# Design review: an antibody Fv against SdhE

The target was the FAD assembly factor SdhE from Piscirickettsiaceae.

Target sequence: MTKMQDSETQQAWLNRTLFQCKRGNLETELLLVAYAPKLLTASKQQQTLFLKLLNESDQDLFYWLLPNSLAQRPSCSWIPEEYQTLIMDIRDNYLISTR

Starting Fv, numbered sequentially along each chain: VH: EVQLVESGGGLVQPGGSLRLSCAASGFTLSSFSMNWVRQAPGKGLEWVGQILREGLGGTTHYAESVKGRFTISRDDSKNSLYLQMNSLKTEDTAVYYCARLLRSDIVGGDYWGQGTTVTVSS VL: DIVMTQTPLSLSVTPGQPASISCKSSQSLLDLLGTNALNWVLQKPGQSPQRLIYEASNRASGVPDRFSGSGSGTDFTLKISRVEAEDVGVYYCMQSLRGYTFGQGTKLEIK

Predicted starting complex, target first:
């Protein structure tokens, strides 16, 4: 299969990524969707890391992104080191970009 | 090991200019929002401003007392943060700290440099 | 700007006795995720500042459990259950909701 990576538009990448942000938990989805546009100017490594994060379980994403929202989650969840900065960015972006 | 080292302080006359530097090691500077905080002799801490990390758009924000006179920038190739200070006033006399400040303890907490002293005196 | 007001500004405490510092903000520090963006910072004599408490009540790594933070919205309290000699310094509350703003500081001394 011939790859068309150099011709992929930023908008096509963003639309595909936003579709992958869909979740059963609405609050988790809102945080991910709010962040995705920032990745248009991010490194390829950061874009790849975000897409990898989207493949993690919904339960893990909920506990990593919303640890204080319900105060009932088990303390056994741990943010993998590779995601710690990204999770911080997703949370902080939501806090500064909501109207 | 995370370290922040400020330099470039000195004696300057009112109305003058000075550029402070902060060299970061042990982390990629552009991945963290960075702050300048100052402390006048015998006084408390005062936030000067910040540059947001790349993940948050890299925008700058300033305290009202320095807005329009001070400019924060960073150079990713040198892993360094800068504070350009123009139209300096005697009230700007302080120890200036470079600080990595976080809202939570997710990524290992805060770090502060040792500070560099700026004296604005006629 | 968010104004942070601390009381008292000076505290002289006998070792082993409790201490309490109040911080009030001019605006609610509760963010959209339900977290209070309030921090406590200690500057020991001759040292750079260090964070003790984040999110109003969470101790930073390595901070002894005799330090506790409480409060929500606009009113916050730092308590030291038993003051020790190494606790001497200036304590600041610091909001992190919109930029940063420090209180005036509370100097704690041993009597």
């Amino acid at each position: 299969m011939t790859k068309m990576q150099d011709s992929e538009t930023q908008q096509a990448w963003l639309n595909r990524t936003l579709f992958q942000c869909k979740r059963g938990n609405l609050e988790t989805e809102l945080l991910l969707v709010a962040y995705a546009p920032k990745l248009l100017t991010a490194s390829k490594q950061q874009q790849t890391l975000f897409l990898k994060l989207l493949n993690e379980s919904d339960q893990d994403l909920f506990y990593w992104l919303l640890p204080n929202s319900l105060a009932q989650r088990p303390s056994c969840s741990w943010i993998p080191e590779e995601y710690q900065t990204l999770i911080m960015d997703i949370r902080d972006n939501y806090l500064i970009s909501t109207r | 090991e995370v370290q922040l080292v400020e330099s470039g302080g000195g004696l300057v006359q009112p109305g003058g200019s000075l550029r402070l530097s902060c060299a970061a090691s042990g982390f990629t500077l552009s991945s963290f929002s960075m702050n300048w905080v100052r402390q006048a002799p015998g006084k408390g801490l005062e936030w000067v401003g910040q540059i947001l990390r790349e993940g948050l758009g890299g925008t700058t924000h300033y305290a009202e007392s320095v807005k329009g006179r001070f400019t924060i920038s960073r150079d990713d190739s040198k892993n360094s943060l800068y504070l350009q200070m123009n139209s300096l006033k005697t009230e700007d006399t302080a120890v200036y700290y470079c600080a990595r400040l976080l809202r939570s303890d997710i990524v290992g907490g805060d770090y502060w440099g040792q500070g560099t002293t700026v004296t604005v005196s006629s | 700007d968010i104004v942070m007001t601390q009381t008292p500004l000076s505290l002289s405490v006998t070792p082993g006795q409790p201490a309490s510092i109040s911080c009030k903000s001019s605006q609610s520090l509760l963010d959209l995720l339900g977290t209070n963006a309030l921090n406590w910072v200690l500057q020991k004599p001759g040292q750079s500042p260090q964070r003790l408490i984040y999110e109003a009540s969470n101790r930073a790594s390595g901070v002894p459990d005799r330090f506790s933070g409480s409060g929500s919205g606009t009113d916050f309290t730092l308590k030291i259950s038993r003051v020790e000699a190494e606790d001497v310094g200036v304590y600041y509350c610091m909001q992190s909701l919109r930029g940063y703003t420090f209180g005036q500081g509370t100097k704690l001394e041993i009597k």

All structures and binding outcomes described here were predicted by computation, and none was measured in an assay.

## 1. VL Leu33→Arg

In the starting design, VL Leu33 of CDR-L1 lay against target Leu31, Tyr94 and Leu95. When introduced into this binder, arginine was predicted to impair binding severely. No reliable bound arrangement emerged, probably because this hydrophobic patch offered nothing to compensate a buried charge. The starting design was kept.

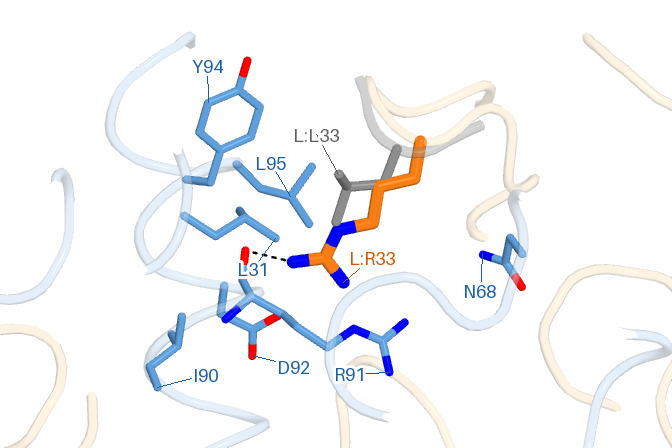
VL Leu33→Arg near target Leu31, Tyr94 and Leu95, with the old side chain gray, the new one orange and target residues blue. Each close-up shows one of several predicted models, with close polar atoms joined by dashes; the text counts only contacts that most of the models share.

## 2. VH Ser104→Trp

VH Ser104, in CDR-H3, had no consistent contact with the target. The tryptophan variant's predicted affinity increased, and it became the best design so far.

Tryptophan rested against target Pro67, Met88, Arg91 and Leu95 and hydrogen-bonded to Asp92, while VL Leu33 and Thr35 also reached target Pro67. Filling this space with a broad ring apparently outweighed the losses, which included the VH Arg103 salt bridge to target Asp92 and the VH Phe32 contact with target Met88.

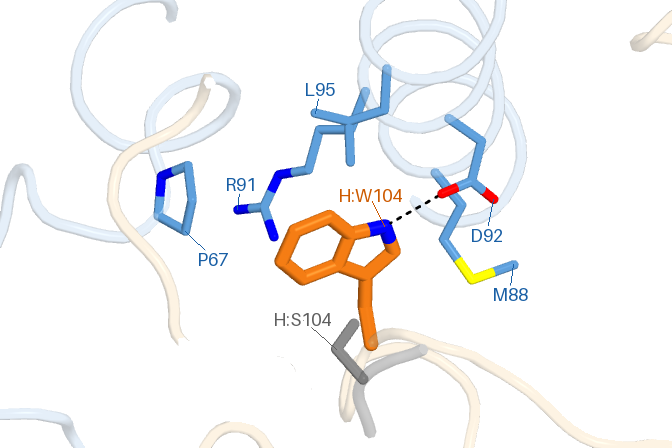
VH Ser104→Trp among target Pro67, Met88, Arg91, Asp92 and Leu95.

## 3. VH Trp104→Tyr

Tyrosine replaced VH Trp104, which spanned target Pro67, Met88, Arg91 and Leu95. With this modification, predicted affinity fell sharply. Tyrosine kept target Met88, Arg91 and the hydrogen bond to Asp92, but missed Pro67 and Leu95, and CDR-L1 also lost target Pro67. A single ring seemed too small to bridge the site, and tryptophan stayed.

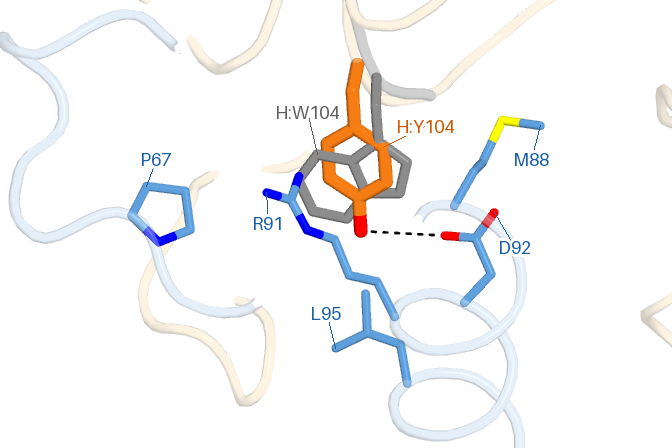
VH Trp104→Tyr with target Pro67, Met88, Arg91, Asp92 and Leu95.

## 4. VH Arg103→Tyr and VL Thr35→Gly

VH Arg103 in CDR-H3 touched target Leu95, and VL Thr35 in CDR-L1 touched target Pro67. Incorporating tyrosine and glycine, respectively, was predicted to reduce affinity greatly, and neither was kept.

Tyrosine still met target Leu95, but glycine made no lasting contact. The Fv settled differently, and VH Trp104 lost target Met88 and its hydrogen bond to Asp92. Either substitution, or both, could have been responsible.

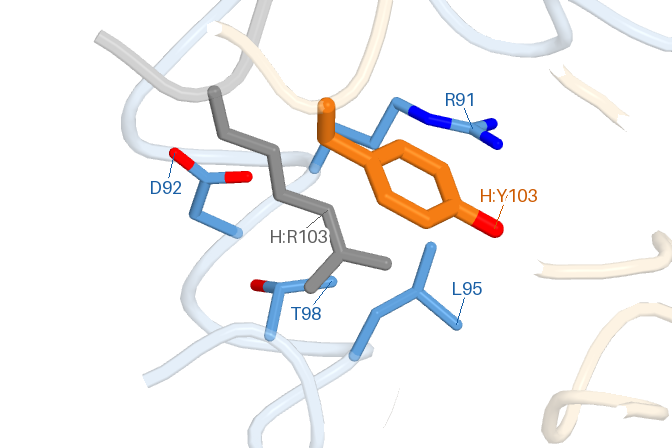
VH Arg103→Tyr beside target Arg91, Asp92, Leu95 and Thr98.

## 5. VL Asn58→Lys

VL Asn58, in CDR-L2, only grazed target Arg73. When introduced here, lysine had essentially no effect on predicted binding and was not carried forward. It found no stable partner, suggesting that this peripheral position contributed little.

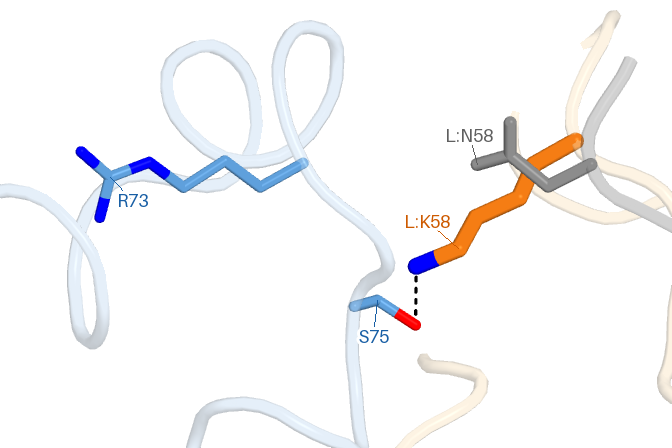
VL Asn58→Lys near target Arg73 and Ser75.

## 6. VH Ile106→His

VH Ile106, in CDR-H3, nestled against target Ile79, Gln84 and Met88. The histidine variant's predicted affinity decreased steeply, so isoleucine stayed. Histidine met target Cys76 instead, the Fv moved, and VH Trp104 lost target Pro67, Leu95 and its bond to Asp92. A flat, polar ring probably fitted this largely nonpolar spot poorly.

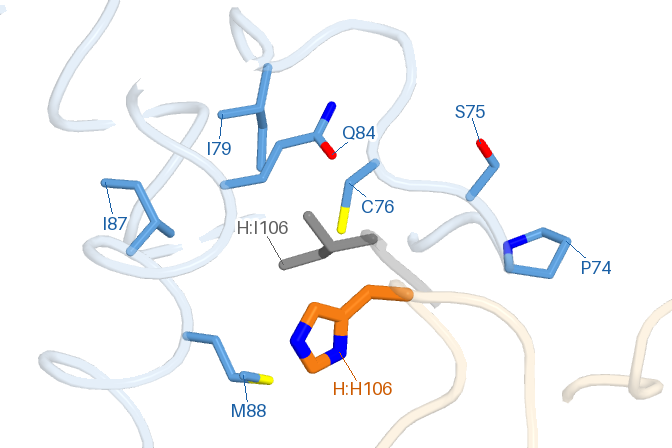
VH Ile106→His with target Cys76, Ile79, Gln84 and Met88.

## 7. VH Trp104→Lys

This candidate put lysine in place of VH Trp104, which covered target Pro67, Met88, Arg91 and Leu95 and bonded to Asp92. Through this change, computed affinity fell far below that of the best design so far. Lysine merely brushed target Arg91 and formed no salt bridge with Asp92. A flexible, charged chain apparently could not replace the indole's broad surface, and tryptophan was retained.

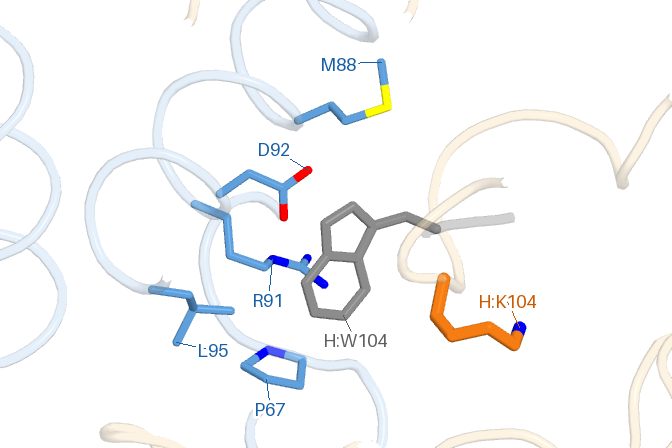
VH Trp104→Lys amid target Pro67, Met88, Arg91, Asp92 and Leu95.

## 8. VH Arg53→Ser and VH Gly55→Leu

In CDR-H2, VH Arg53 formed salt bridges with target Asp89 and Asp92 and a hydrogen bond to the target Met88 backbone. VH Gly55 skimmed target Tyr35 and Lys38. Incorporating serine and leucine, respectively, boosted predicted affinity, making this the best design so far.

Serine had no regular partner, leucine lay against target Tyr35, Lys38 and Asp89, and VH Phe32 regained target Met88. The salt bridges appeared dispensable, although this candidate alone could not show which substitution helped.

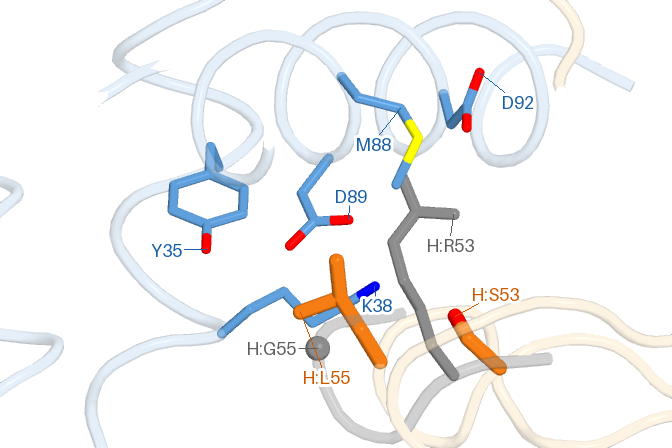
VH Arg53→Ser and VH Gly55→Leu near target Tyr35, Lys38, Met88, Asp89 and Asp92.

## 9. VH Arg103→Ile

VH Arg103 leaned on target Leu95. When introduced into the best design so far, isoleucine was predicted to impair binding badly, and it was dropped. It touched target Asp92 instead, while VH Leu55 lost target Tyr35, Lys38 and Asp89. Removing a positive charge near an acidic residue may have hurt, as may placing a branched side chain next to VH Trp104.

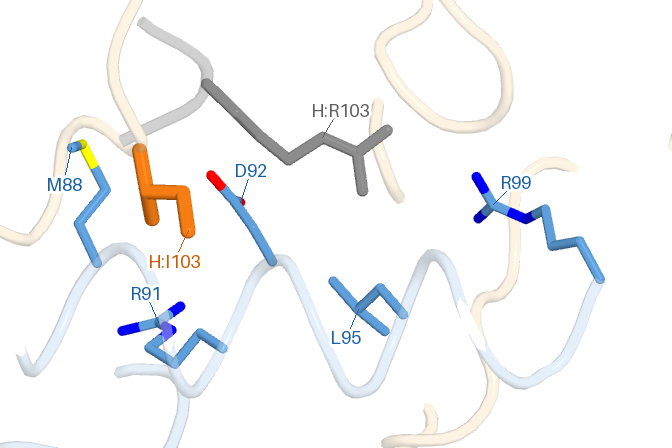
VH Arg103→Ile beside target Arg91, Asp92 and Leu95.

## 10. VH Phe32→Leu

VH Phe32, in CDR-H1, sat against target Met88. The leucine variant's modelled affinity decreased, and phenylalanine stayed. Leucine scarcely reached target Thr85 and Met88, VH Leu55 lost its packing, and VL Arg98 came near the like-charged target Arg99. The larger aromatic ring probably made a better partner for methionine.

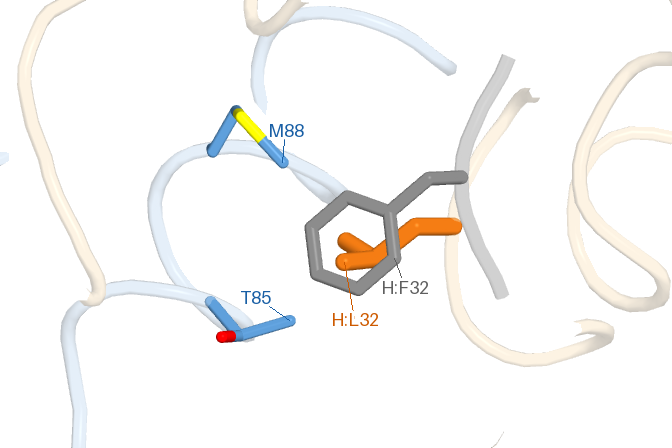
VH Phe32→Leu with target Thr85 and Met88.

## 11. VL Glu55→Tyr

VL Glu55, in CDR-L2, made only glancing contact with target Pro67. With the binder modified to carry tyrosine, predicted affinity held about steady. Tyrosine hydrogen-bonded to target Arg91, but VH Leu56, VH Trp104 and VL Leu33 lost target Ile96, Met88 and Pro67, respectively. The gain and losses may have cancelled, and glutamate was kept.

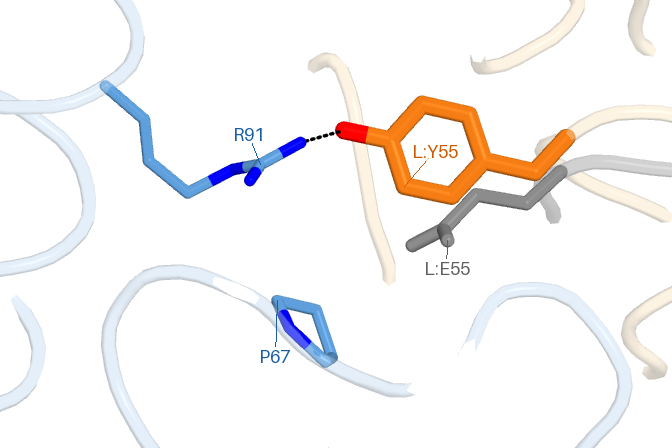
VL Glu55→Tyr near target Pro67 and Arg91.

## 12. VH Trp104→Ile and VL Leu33→Trp

VH Trp104 and VL Leu33 shared target Pro67, Arg91 and Leu95. The former also reached target Met88 and Asp92, and the latter target Leu31 and Tyr94. Incorporating isoleucine in VH and tryptophan in VL was predicted to reduce affinity drastically, so neither was kept.

The Fv could not be placed reliably, leaving no contacts to interpret. The aromatic and aliphatic roles did not seem interchangeable, though the separate effects remained unknown.

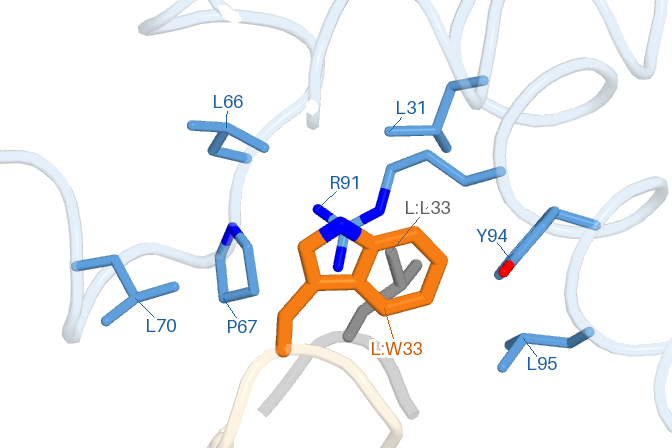
VL Leu33→Trp among target Leu31, Pro67, Arg91, Tyr94 and Leu95.

## 13. VH Ile106→Ala

In the best design so far, VH Ile106 contacted target Ile79, Ile87 and Met88. When introduced here, alanine strongly impaired predicted binding and was discarded. It kept target Ile79 and made a backbone hydrogen bond to Gln84, but fell short of Ile87 and Met88. VH Leu55 also lost its packing. A methyl group probably left this hydrophobic site underfilled.

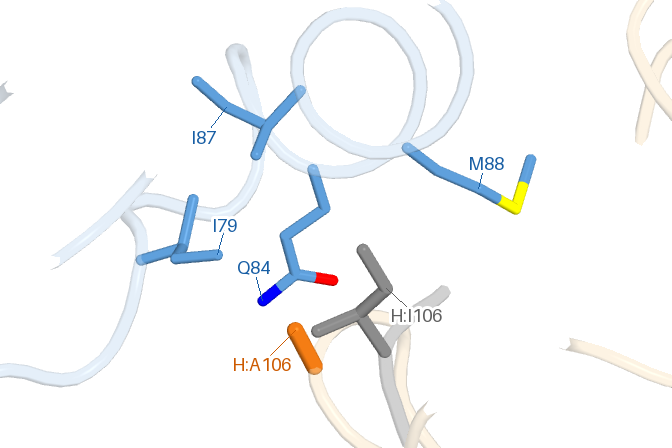
VH Ile106→Ala with target Ile79, Gln84, Ile87 and Met88.

## 14. VL Leu33→Val

VL Leu33 was surrounded by target Leu31, Pro67, Arg91, Tyr94 and Leu95. The valine variant's predicted affinity decreased greatly, and leucine stayed. No dependable model of the complex resulted. Hydrophobic character alone seemed insufficient, perhaps because the shorter valine could not reach as deeply.

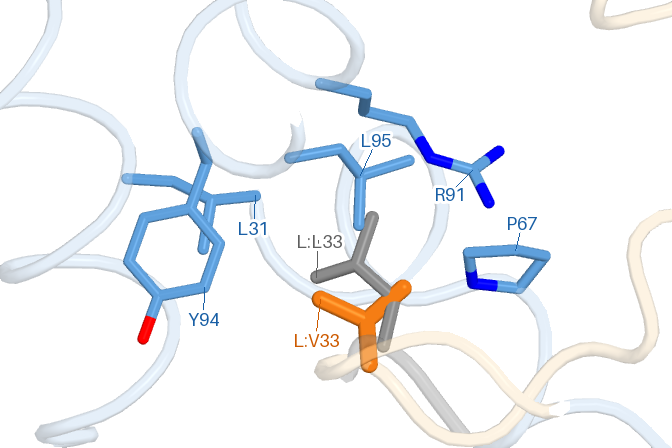
VL Leu33→Val amid target Leu31, Pro67, Arg91, Tyr94 and Leu95.

## 15. VH Arg103→Leu

Leucine replaced VH Arg103, which rested on target Leu95. Through this substitution, predicted affinity fell, and arginine was retained. Leucine made only faint contact with target Asp92 and Leu95. Since isoleucine had also fared poorly, arginine's length or charge probably mattered even without a persistent salt bridge. Leucine's smaller penalty might reflect its branching farther from the backbone.

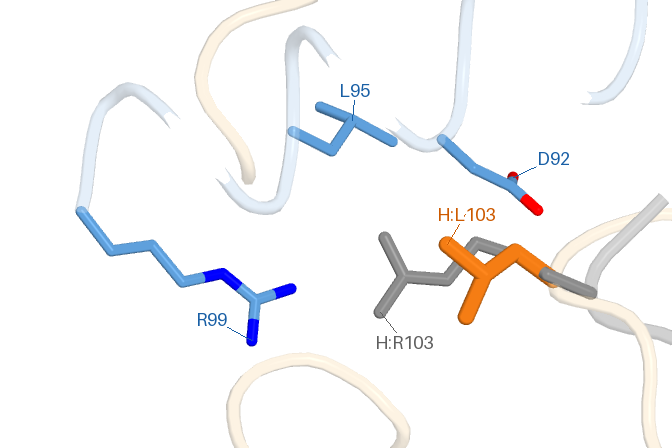
VH Arg103→Leu beside target Asp92, Leu95 and Arg99.

## 16. VL Leu33→Ile

This candidate exchanged VL Leu33, set among target Leu31, Pro67, Arg91, Tyr94 and Leu95, for its isomer. Incorporating isoleucine reduced computed affinity sharply. It held target Pro67, Tyr94 and Leu95 but missed Leu31 and Arg91. With side-chain volume essentially unchanged, the loss pointed to a need for leucine's shape, and leucine was kept.

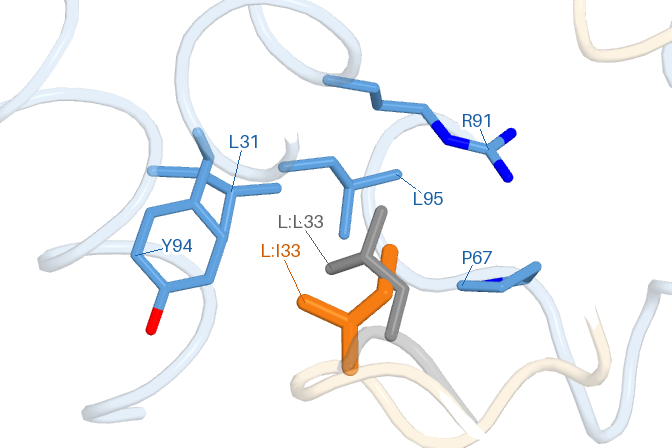
VL Leu33→Ile with target Leu31, Pro67, Arg91, Tyr94 and Leu95.

## 17. VH Leu55→Gly

VH Leu55, which lay against target Tyr35, Lys38 and Asp89, was returned to glycine while VH Ser53 remained. When introduced into this binder, glycine was predicted to improve binding, and the candidate became the best design so far.

Its backbone hydrogen-bonded to target Tyr35. Target Asp89 gained a hydrogen bond from VH Ser53 and contact with VH Leu56, and VH Phe32 reached target Thr85. Glycine probably let the loop settle closer. The result also implied that the gain in candidate 8 came from VH Arg53→Ser, despite the contacts that leucine had added.

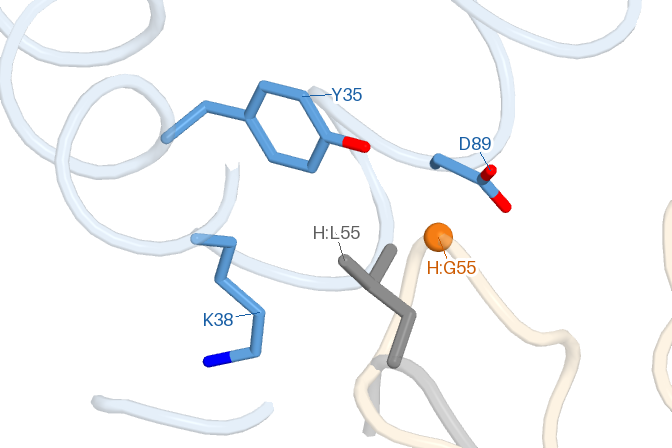
VH Leu55→Gly near target Tyr35, Lys38 and Asp89.

## 18. VL Gly34→Thr

VL Gly34, in CDR-L1, lay just within reach of target Ser69. The threonine variant's predicted affinity was roughly maintained, and the substitution was not adopted. Threonine only brushed target Ser69 and Leu70, presumably burying too little surface to matter.

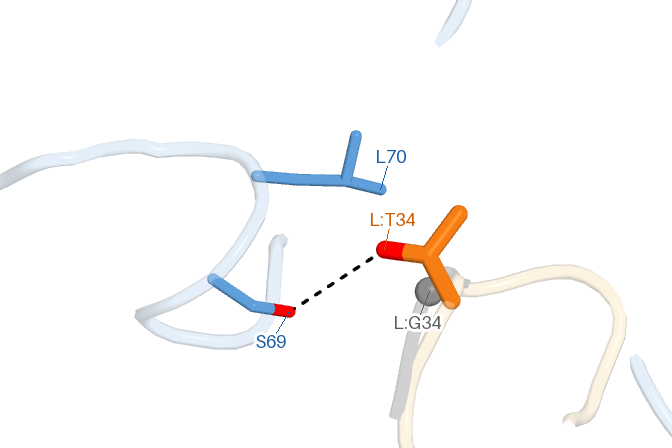
VL Gly34→Thr beside target Ser69 and Leu70.

## The resulting design

Candidate 17 was the best overall and was predicted to bind far better than the starting Fv. It differed from the start only by VH Arg53→Ser and VH Ser104→Trp.

Final sequence: VH: EVQLVESGGGLVQPGGSLRLSCAASGFTLSSFSMNWVRQAPGKGLEWVGQILSEGLGGTTHYAESVKGRFTISRDDSKNSLYLQMNSLKTEDTAVYYCARLLRWDIVGGDYWGQGTTVTVSS VL: DIVMTQTPLSLSVTPGQPASISCKSSQSLLDLLGTNALNWVLQKPGQSPQRLIYEASNRASGVPDRFSGSGSGTDFTLKISRVEAEDVGVYYCMQSLRGYTFGQGTKLEIK

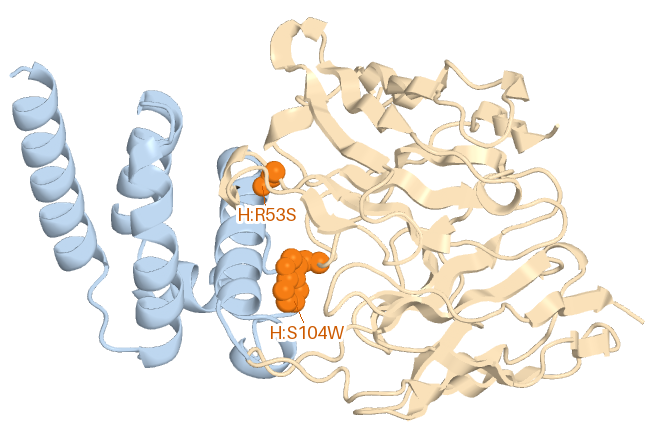
The whole final complex, with the target pale blue, the binder pale orange, and the VH Ser53 and Trp104 side chains as orange spheres.

## What this target wants from a binder

The predictions favored close packing along the target helix bearing Met88, Arg91 and Leu95, and against nearby target Pro67. Central to this were VH Trp104, with its broad ring and hydrogen bond to target Asp92, and VL Leu33, for which even valine and isoleucine were poor replacements. Around target Met88, they favored a full-sized aliphatic residue in VH Ile106 and an aromatic ring in VH Phe32. Beside target Leu95, the long, charged VH Arg103 was preferred to aliphatic alternatives. VH Leu56, Leu102 and Val107 and VL Asp31 and Leu32 also made contact but were never varied.

In CDR-H2, the predictions favored small residues, VH Ser53 and Gly55, hydrogen-bonded to target Asp89 and Tyr35. The substitutions tried at VL Gly34, Glu55 and Asn58 made little difference. The modelling argued against charge or altered shape at VL 33, smaller side chains at VH 104, a tiny or polar residue at VH 106, and bulk at VH 53 or 55, even where that bulk offered salt bridges or extra packing.